# A nanobody against an ant MADF domain-containing protein

The target was a MADF domain-containing protein from ants (Formicidae), and the sequence used may represent a single domain of it. The site was a largely nonpolar helical face beside a polar, charged loop. The binder was a 116-residue nanobody.

Target sequence: MFYKEDEDGNLLDDISESKELDKEIISIVRANRFLYNKNEKLYSNTQMKRLAWTTIGENLSKKKTGVEVEHRFAQLRQRFVKERKKVIQSQGRSGAGASHQIYTPQWDLYNDLMFLADTIKHRK

Starting nanobody: EVQLQASGGGLVQAGGSLRLSCAASRSISSSDFLGWYRQAPGKQRELVASIFPGGLILYPDSVKGRFAISRDNAENTVYLQMNSLKPEDTAVYYCNTIDSDNRDFWGQGTQVTVSS

Predicted structure:
């Protein structure tokens, strides 16, 4: 729970800053395919990826370590995968009952993370 | 294959400036990582400036505001402008590129010495 755990501050300001920092992280990762796309040859370059996470952290509007940024993006990815699975499963449930509806994610960052959709295939 | 040739090092008084150049043997893609590193005697090599694929530029706090990385694609050259130099900046400086095929290229180092 990234948004709710703060070290005694302005909870509302932290929630707002956390969402804006998340958008900054997402934007930078989207521009750097090697951080998320296994088909990129640089994806296997562990040293360059570590340096990239550190670089992102130092260029955020509120500085973070590379470890913190990498961890935060992993959390965002995991949540996106979970929400994306709900959408896909709701699309495959073409049933006769009126209770079947397409799941619509309520998460503000879902669409910002749609560039990850093609990297989340049927199997590993 | 890229060959890198770094130059521009030398002796400078504290507070002075130097511009390092790194000439590449062929064009440098906007998709390449470009970096300047330094290594002082007995210390590990450390990044001092970089341009990542996608254009993100990074400086560590020790040089932020004093160093500037740039590139000239027409000249296939990467630069490091170093201002307000301190004795602590004394090191051998190296340029580096990593292309989208994960091929890692290093230039020979150029010595920068900052006297107090």
């Amino acid at each position: 729970m990234f948004y709710k755990e703060d070290e005694d501050g302005n909870l509302l300001d932290d929630i707002s800053e956390s969402k804006e920092l998340d958008k900054e992280i997402i934007s930078i990762v989207r521009a750097n395919r090697f951080l998320y796309n296994k088909n990129e040859k640089l994806y296997s370059n562990t040293q360059m990826k570590r340096l990239a996470w550190t670089t992102i952290g130092e260029n955020l509007s509120k500085k973070k370590t590379g470890v913190e940024v990498e961890h935060r993006f992993a959390q965002l990815r995991q949540r996106f995968v979970k929400e994306r699975k709900k959408v896909i499963q709701s699309q495959g449930r073409s049933g006769a009952g009126a209770s079947h509806q397409i799941y619509t994610p309520q998460w503000d960052l879902y669409n910002d993370l749609m560039f990850l959709a093609d990297t989340i295939k049927h199997r590993k | 294959e890229v060959q890198l040739q770094a130059s521009g090092g030398g002796l400078v008084q504290a507070g002075g400036s130097l511009r390092l150049s790194c000439a590449a043997s062929r064009s440098i893609s906007s998709s390449d990582f470009l970096g300047w590193y330094r290594q002082a005697p007995g210390k590990q090599r450390e990044l001092v400036a970089s341009i990542f694929p996608g254009g993100l530029i990074l400086y560590p706090d020790s040089v932020k505001g004093r160093f500037a990385i740039s590139r000239d694609n027409a000249e296939n050259t990467v630069y490091l402008q170093m201002n307000s130099l301190k004795p602590e900046d004394t090191a051998v400086y190296y340029c580096n590129t990593i292309d989208s095929d994960n091929r890692d290229f290093w230039g020979q180092g150029t010595q920068v010495t900052v006297s107090s």

Numbering is sequential along each chain rather than by an antibody scheme. All structures and binding changes were computed, and none was measured at the bench.

At the start, the nanobody's CDR1 and CDR2 covered target Phe34, Met48, Leu51, Ala52 and Thr55, while CDR3 reached target Lys41, Leu42 and Asn45. Each design was built on the incumbent, the best sequence so far, and compared with it. Substitutions always refer to the nanobody.

## The helical face and the neighbouring loop

Design 1 combined Phe33→Trp/Leu56→Phe. Phe33 had rested against target Met48 and Leu51, and Leu56 against target Thr55 and Asn59. The pair underperformed badly in silico, and neither new side chain could be placed reliably. Both were larger, so crowding is plausible, though either could have been responsible.

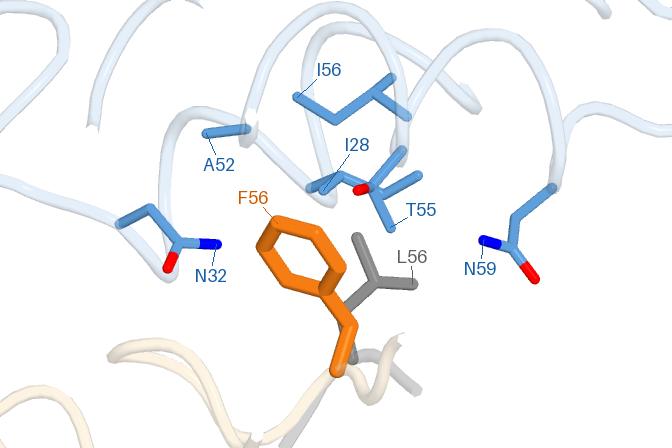
Leu56→Phe near target Ile28, Thr55 and Asn59, with the old side chain gray, the new one orange and target residues blue. In every panel, a dashed line is a polar contact in that particular model; a bond that most other predictions lack is treated as absent in the text.

Design 2 carried Ile98→Thr/Asn102→Tyr in CDR3. Ile98 had grazed target Leu42, Asn45 and Met48, while Asn102 lay against Leu42 and hydrogen-bonded to Asn45. Binding was predicted to be severely impaired, with no dependable binding geometry. A bulky ring may have been a poor replacement for the small hydrogen-bonding amide.

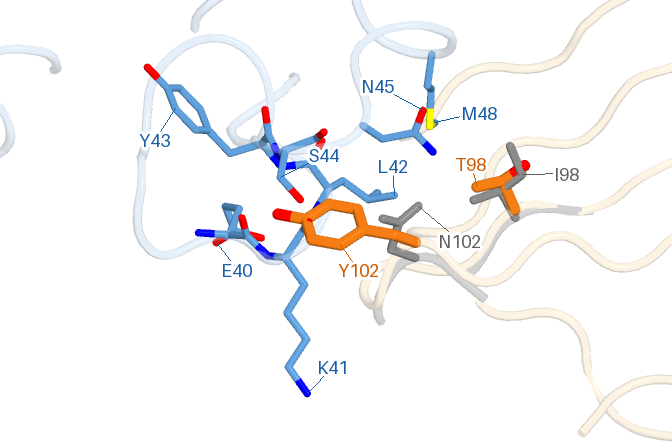
Ile98→Thr/Asn102→Tyr, laid onto the earlier pose, near target Leu42, Asn45 and Met48.

In design 3, Ser50→Gln/Asn102→Val changed a serine with no steady target contact and the same asparagine. It fell far below the incumbent in silico, and its pose was uncertain. Valine has no side-chain hydrogen-bonding group, which may have mattered, but the longer glutamine could also have interfered.

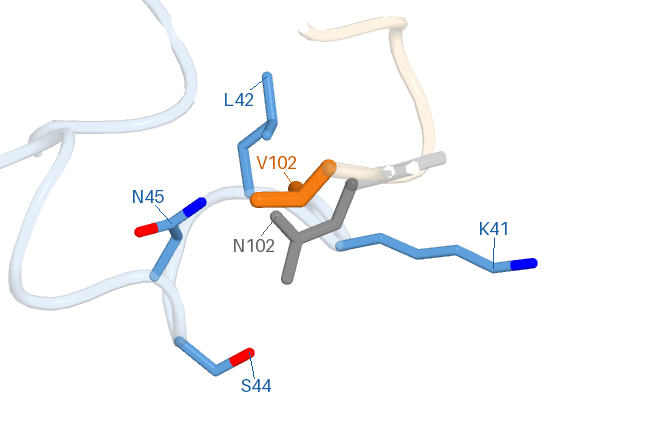
Asn102→Val, laid onto the earlier pose, beside target Leu42 and Asn45.

Design 4, Phe33→Leu/Leu56→Val, shrank the residues facing target Met48 and Leu51 and target Thr55 and Asn59, respectively. A large loss of binding was predicted. No trustworthy pose emerged to explain it, although keeping both positions hydrophobic was evidently not enough.

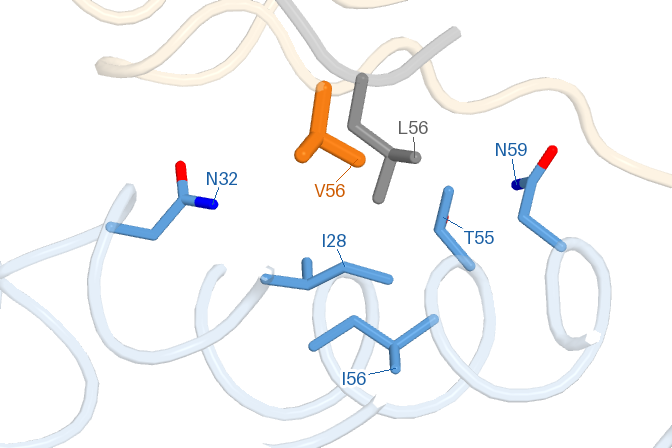
Leu56→Val near target Ile28, Thr55 and Asn59.

Design 5 introduced Phe52→Gly/Leu56→Gln. Phe52 had spanned target Phe34, Leu51, Ala52 and Thr55, with Leu56 alongside at Thr55 and Asn59. This design underperformed heavily in silico and could not be positioned with confidence. Removing one side chain and making the other polar probably stripped too much nonpolar surface from CDR2.

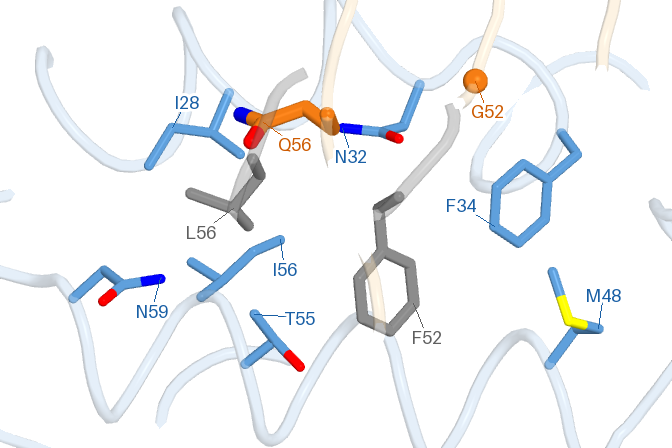
Phe52→Gly/Leu56→Gln among target Phe34, Met48, Thr55 and Asn59.

Design 6 made the single substitution Ile57→Val, at a residue that only brushed target Asn59. Predicted binding was essentially unchanged, and the incumbent stayed. Valine made marginal contact with target Thr55 and Asn59, suggesting that the lost carbon had contributed little.

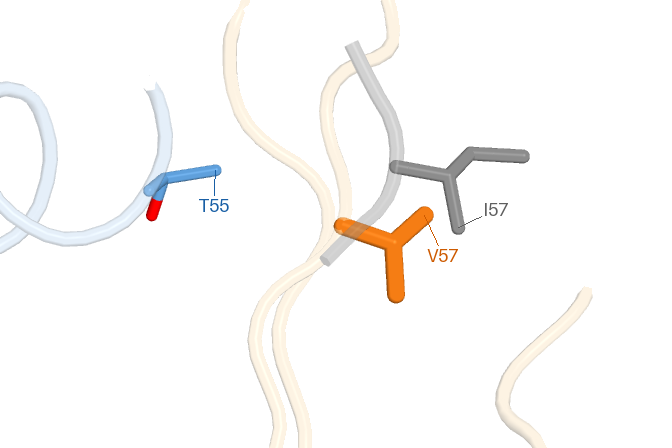
Ile57→Val beside target Thr55.

Ser100→Trp, in design 7, replaced a CDR3 residue at the fringe of target Lys41 and Leu42. It was predicted to impair binding. The pose became unreliable, so it is only an inference that the indole was too large for this spot.

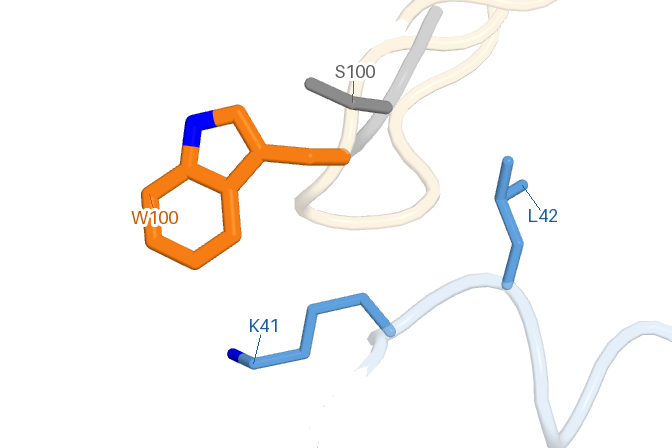
Ser100→Trp near target Lys41 and Leu42.

Design 8 used Phe33→Ile/Leu56→Ile, again changing the contacts with target Met48 and Leu51 and with target Thr55 and Asn59. It outperformed the starting sequence in silico and became the incumbent. The nanobody shifted: Ile33 just reached target Leu42, and Ile56 settled against target Ile28, Thr55 and Ile56. Nanobody Pro53 gained a backbone hydrogen bond to target Asn32, Phe52 traded target Ala52 for Leu42, and framework Leu47 moved from target Leu51 to Met48. A salt bridge between nanobody Asp101 and target Lys41 was lost. The β-branched isoleucines may have favored this new seating, but neither was tested alone.

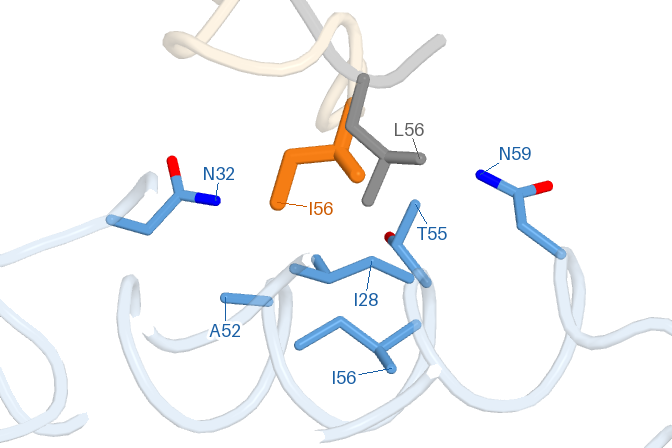
Leu56→Ile beside target Ile28, Thr55 and Ile56.

## CDR2 and CDR3 around target Phe34 and Lys41

Design 9 paired Tyr59→Ala/Asn102→Gln. Tyr59 had skimmed target Leu51. Asn102, in the shifted pose, lay against target Glu40 and Lys41 and hydrogen-bonded to the backbone of Asn39 and Lys41. The design was level with the incumbent in silico and was not kept. Gln102 retained a bond to the Lys41 backbone and added one to Glu40, perhaps an even exchange. Ala59 remained peripheral, so the tyrosine ring seemed dispensable.

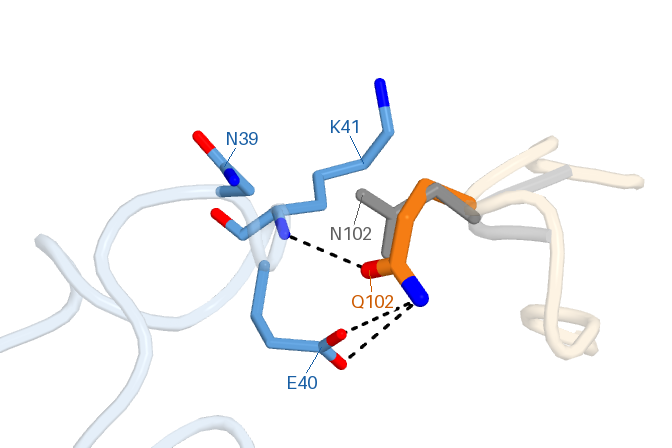
Asn102→Gln against target Asn39, Glu40 and Lys41.

Design 10 tested Phe52→Ile alone, where the ring had touched target Phe34, Leu42 and Met48. The substitution was predicted to improve binding and was carried forward. Ile52 sat against target Asn32 and Phe34, and nanobody Ile33 now made firm contact with target Phe34 and Leu42. The smaller side chain probably let the two isoleucines fit closely around the target's ring.

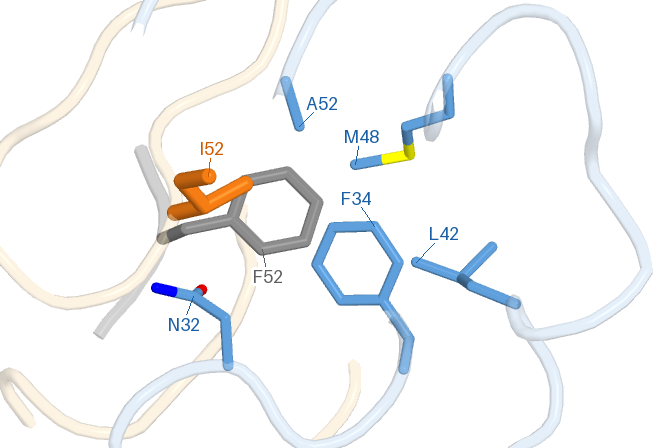
Phe52→Ile among target Asn32, Phe34, Leu42 and Met48.

In design 11, Leu58→Phe/Asn102→Ser altered a leucine nestled among target Met48, Leu51, Ala52 and Thr55, and the asparagine bonded to the target's loop backbone. The result was severe underperformance in silico. Ser102 gave up those bonds for one to target Glu40, a likely cost. Phe58 kept the leucine's partners, so its contacts did not reveal whether it shared the blame.

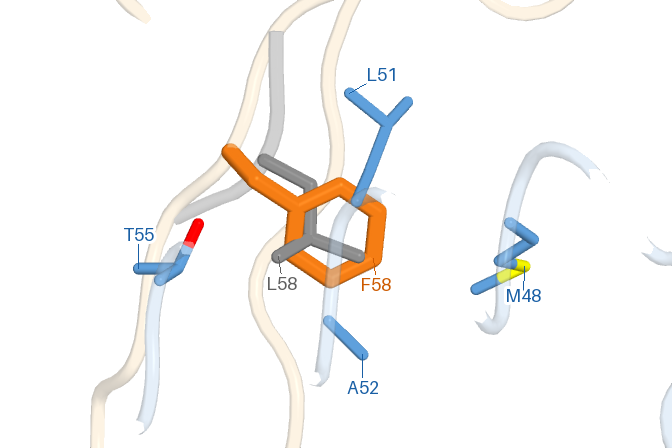
Leu58→Phe against target Met48, Leu51, Ala52 and Thr55.

Design 12 brought Asn102→Asp/Asp104→Glu to the same loop, where Asn102 held the backbone of target Asn39 and Lys41, and Asp104 leaned on Lys41. It outperformed the incumbent in silico and took its place. Asp102 kept hydrogen bonding to the Lys41 backbone and formed a salt bridge with that lysine, while Glu104 preserved the earlier contact. The new charge pair plausibly outweighed repulsion from nearby target Glu40, though the two substitutions' contributions were not separated.

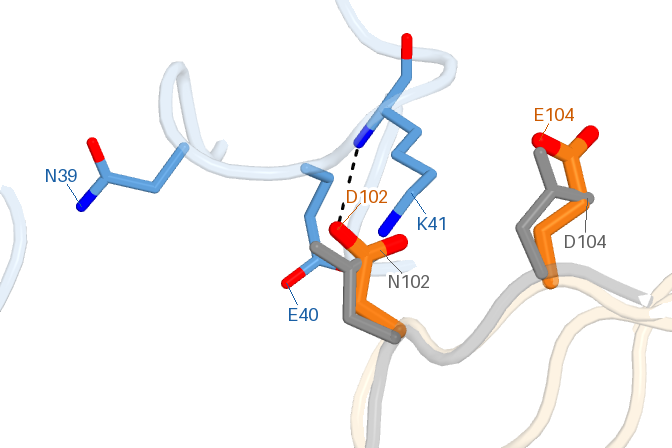
Asn102→Asp/Asp104→Glu beside target Asn39, Glu40 and Lys41.

Design 13, Ile57→Val/Asp102→Ser, changed a glancing contact with target Thr55 and the aspartate paired with target Lys41. Weaker binding was predicted. Val57 stayed marginal, whereas Ser102 lost the salt bridge and backbone bonds and formed only a hydrogen bond to target Glu40. Since Val57 had been neutral in design 6, albeit before the pose shifted, the serine was the likelier cause.

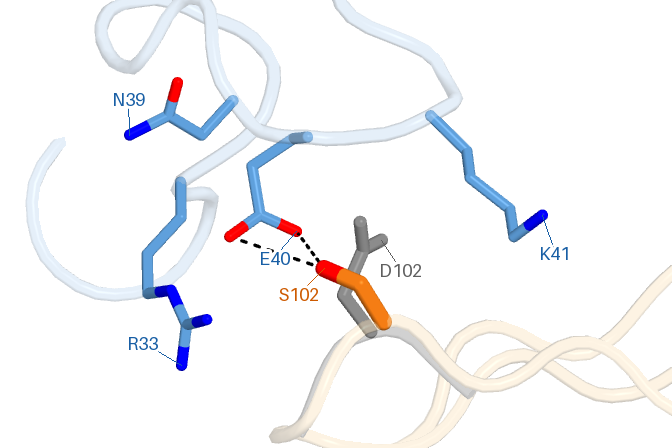
Asp102→Ser near target Asn39, Glu40 and Lys41.

## The Met48 patch and the edges of the site

Design 14 put aromatics at two lightly engaged positions with Ser50→Phe/Ile57→Tyr. Ser50 had grazed target Met48, and Ile57 target Thr55. Binding was predicted to be about the same, and neither substitution was retained. Phe50 and nanobody Leu47 both came to rest on Met48, while Tyr57 stayed at the margin. The added contact brought no net benefit.

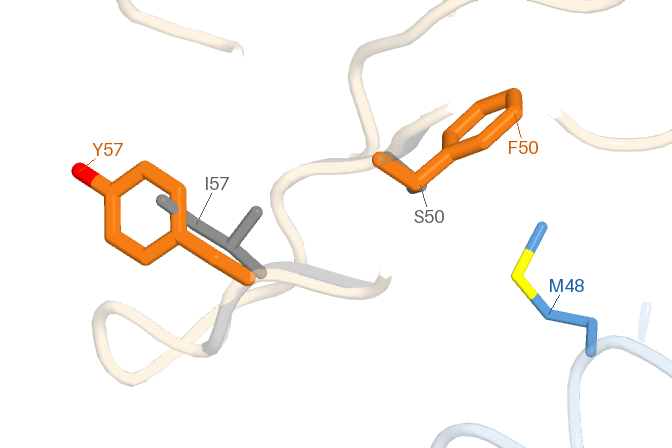
Ser50→Phe/Ile57→Tyr, with target Met48.

Design 15 made Ser50→Leu by itself, at the same light contact with target Met48. It underperformed in silico. Leu50 and Leu47 both engaged Met48, but nanobody Leu58 lost that methionine and Ile33 lost target Leu42. Leucine apparently displaced useful packing. Because the larger phenylalanine had been tolerated alongside Tyr57, shape may have mattered more than bulk.

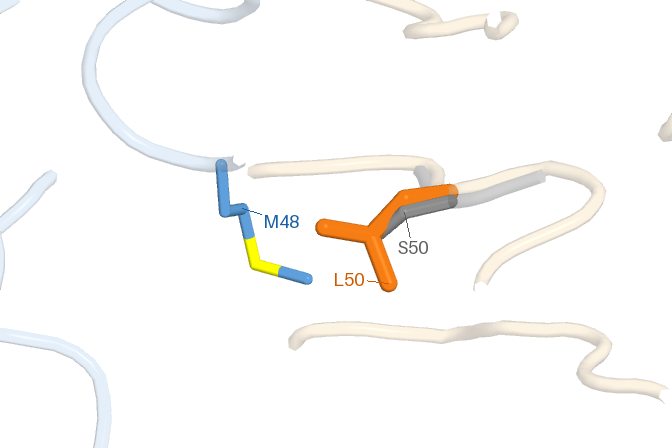
Ser50→Leu beside target Met48.

Design 16 was Asp102→His, replacing the residue that held target Lys41 by both charge and backbone bonds. This was predicted to impair binding greatly. His102 turned to target Arg33 and Glu40, contacting and hydrogen-bonding to both, and left Lys41. As a lone substitution, it was the clearest sign that other polar contacts did not readily replace that grip.

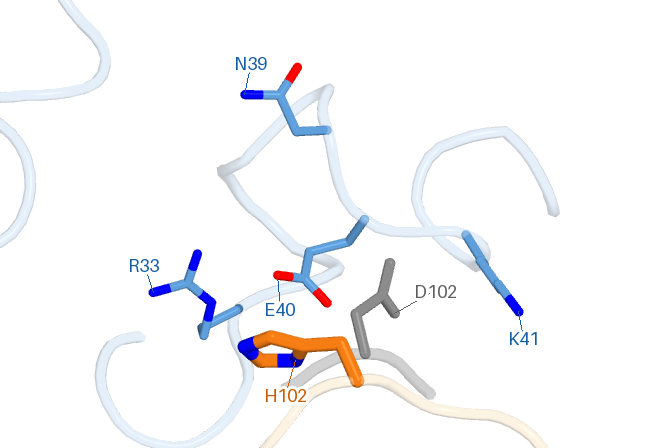
Asp102→His among target Arg33, Glu40 and Lys41.

In design 17, Ile57→Arg/Ser100→Ala changed residues that only skirted target Thr55 and Arg33, respectively. The pair underperformed by a wide margin in silico. Both replacements kept the same faint contacts, which left the loss unexplained. The added positive charge or an altered CDR3 conformation might have been involved.

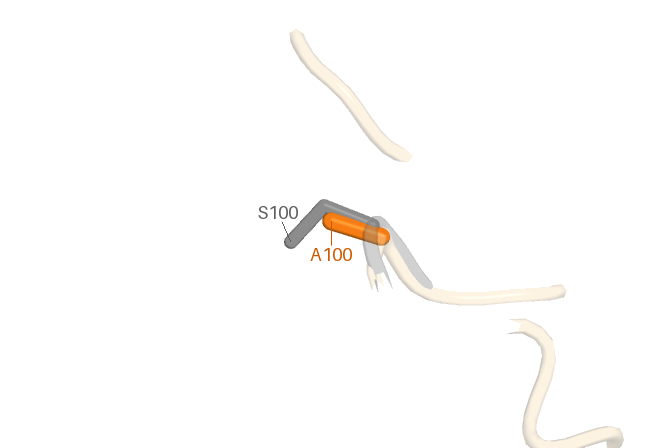
Ser100→Ala, with no target residue close enough to be drawn.

Design 18 combined Leu58→Thr/Tyr59→Phe. Leu58 had covered target Met48, Leu51, Ala52 and Thr55, while Tyr59 lightly touched Leu51. Predicted binding dropped sharply. Thr58 retained only Leu51, and new contacts from nanobody Leu47 and Ser50 to target Met48 did not compensate. Phe59 stayed peripheral, and alanine there had been tolerated in design 9, so the smaller, more polar threonine was probably responsible.

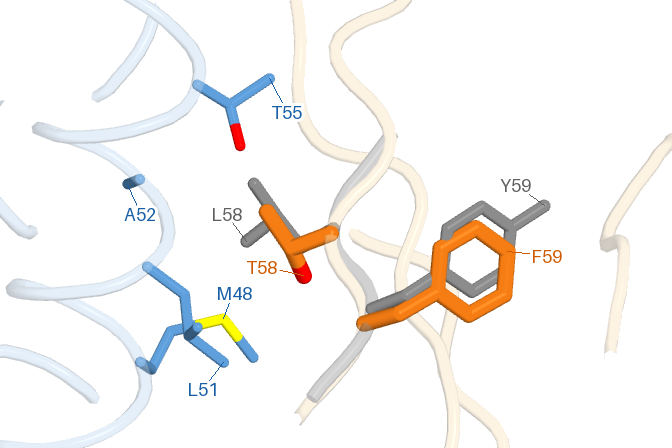
Leu58→Thr/Tyr59→Phe near target Met48, Leu51, Ala52 and Thr55.

## What the target wants from a binder

Design 12 was the best overall, carrying Phe33→Ile/Phe52→Ile/Leu56→Ile/Asn102→Asp/Asp104→Glu. It far outperformed the starting nanobody in silico, and its interface was predicted with confidence.

Final nanobody: EVQLQASGGGLVQAGGSLRLSCAASRSISSSDILGWYRQAPGKQRELVASIIPGGIILYPDSVKGRFAISRDNAENTVYLQMNSLKPEDTAVYYCNTIDSDDREFWGQGTQVTVSS

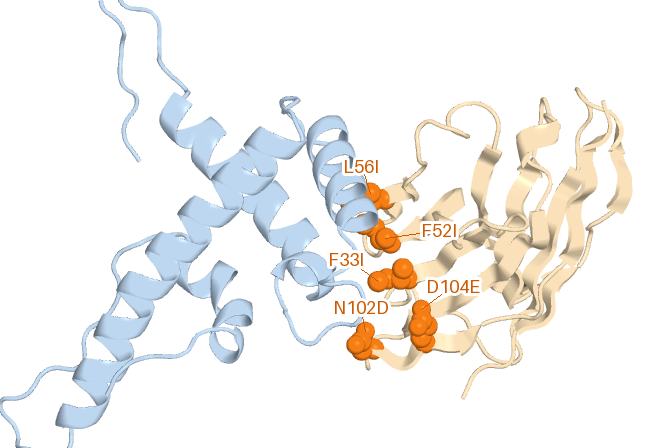
The whole final complex, with the target pale blue, the nanobody pale orange and side chains that differ from the start shown as orange spheres.

On the helical face, the predictions favored medium-sized aliphatic side chains. Nanobody Ile33 and Ile52 flanked target Phe34, with Ile33 also reaching Leu42. Ile56 met target Thr55, and Leu58 covered target Met48, Leu51, Ala52 and Thr55. Shape seemed to count as well as hydrophobicity, since isoleucines at 33 and 56 improved predicted binding where leucine and valine impaired it. Nanobody Pro53 added a backbone hydrogen bond to target Asn32, Ile98 contacted target Leu42, and framework Lys64 formed a salt bridge with target Glu58.

At the loop, the predictions favored a residue at 102 that could hydrogen-bond to the backbone of target Lys41. Asparagine and glutamine did so, and aspartate, accompanied by Glu104, also paired with the lysine's charge.

The predictions argued against histidine or serine at 102, leucine at 50 and, in the starting pose, tryptophan at 100. Designs that replaced Leu58 with phenylalanine or threonine also fared poorly, though each carried a second substitution. Peripheral positions 57 and 59 tolerated some variation but yielded no predicted gain, and the pairing of Arg57 with Ala100 was strongly disfavored. Extra contact with target Met48 did not itself improve predicted binding, so the better guide was to preserve the fit around target Phe34, the leucine on the helix and the hold on target Lys41.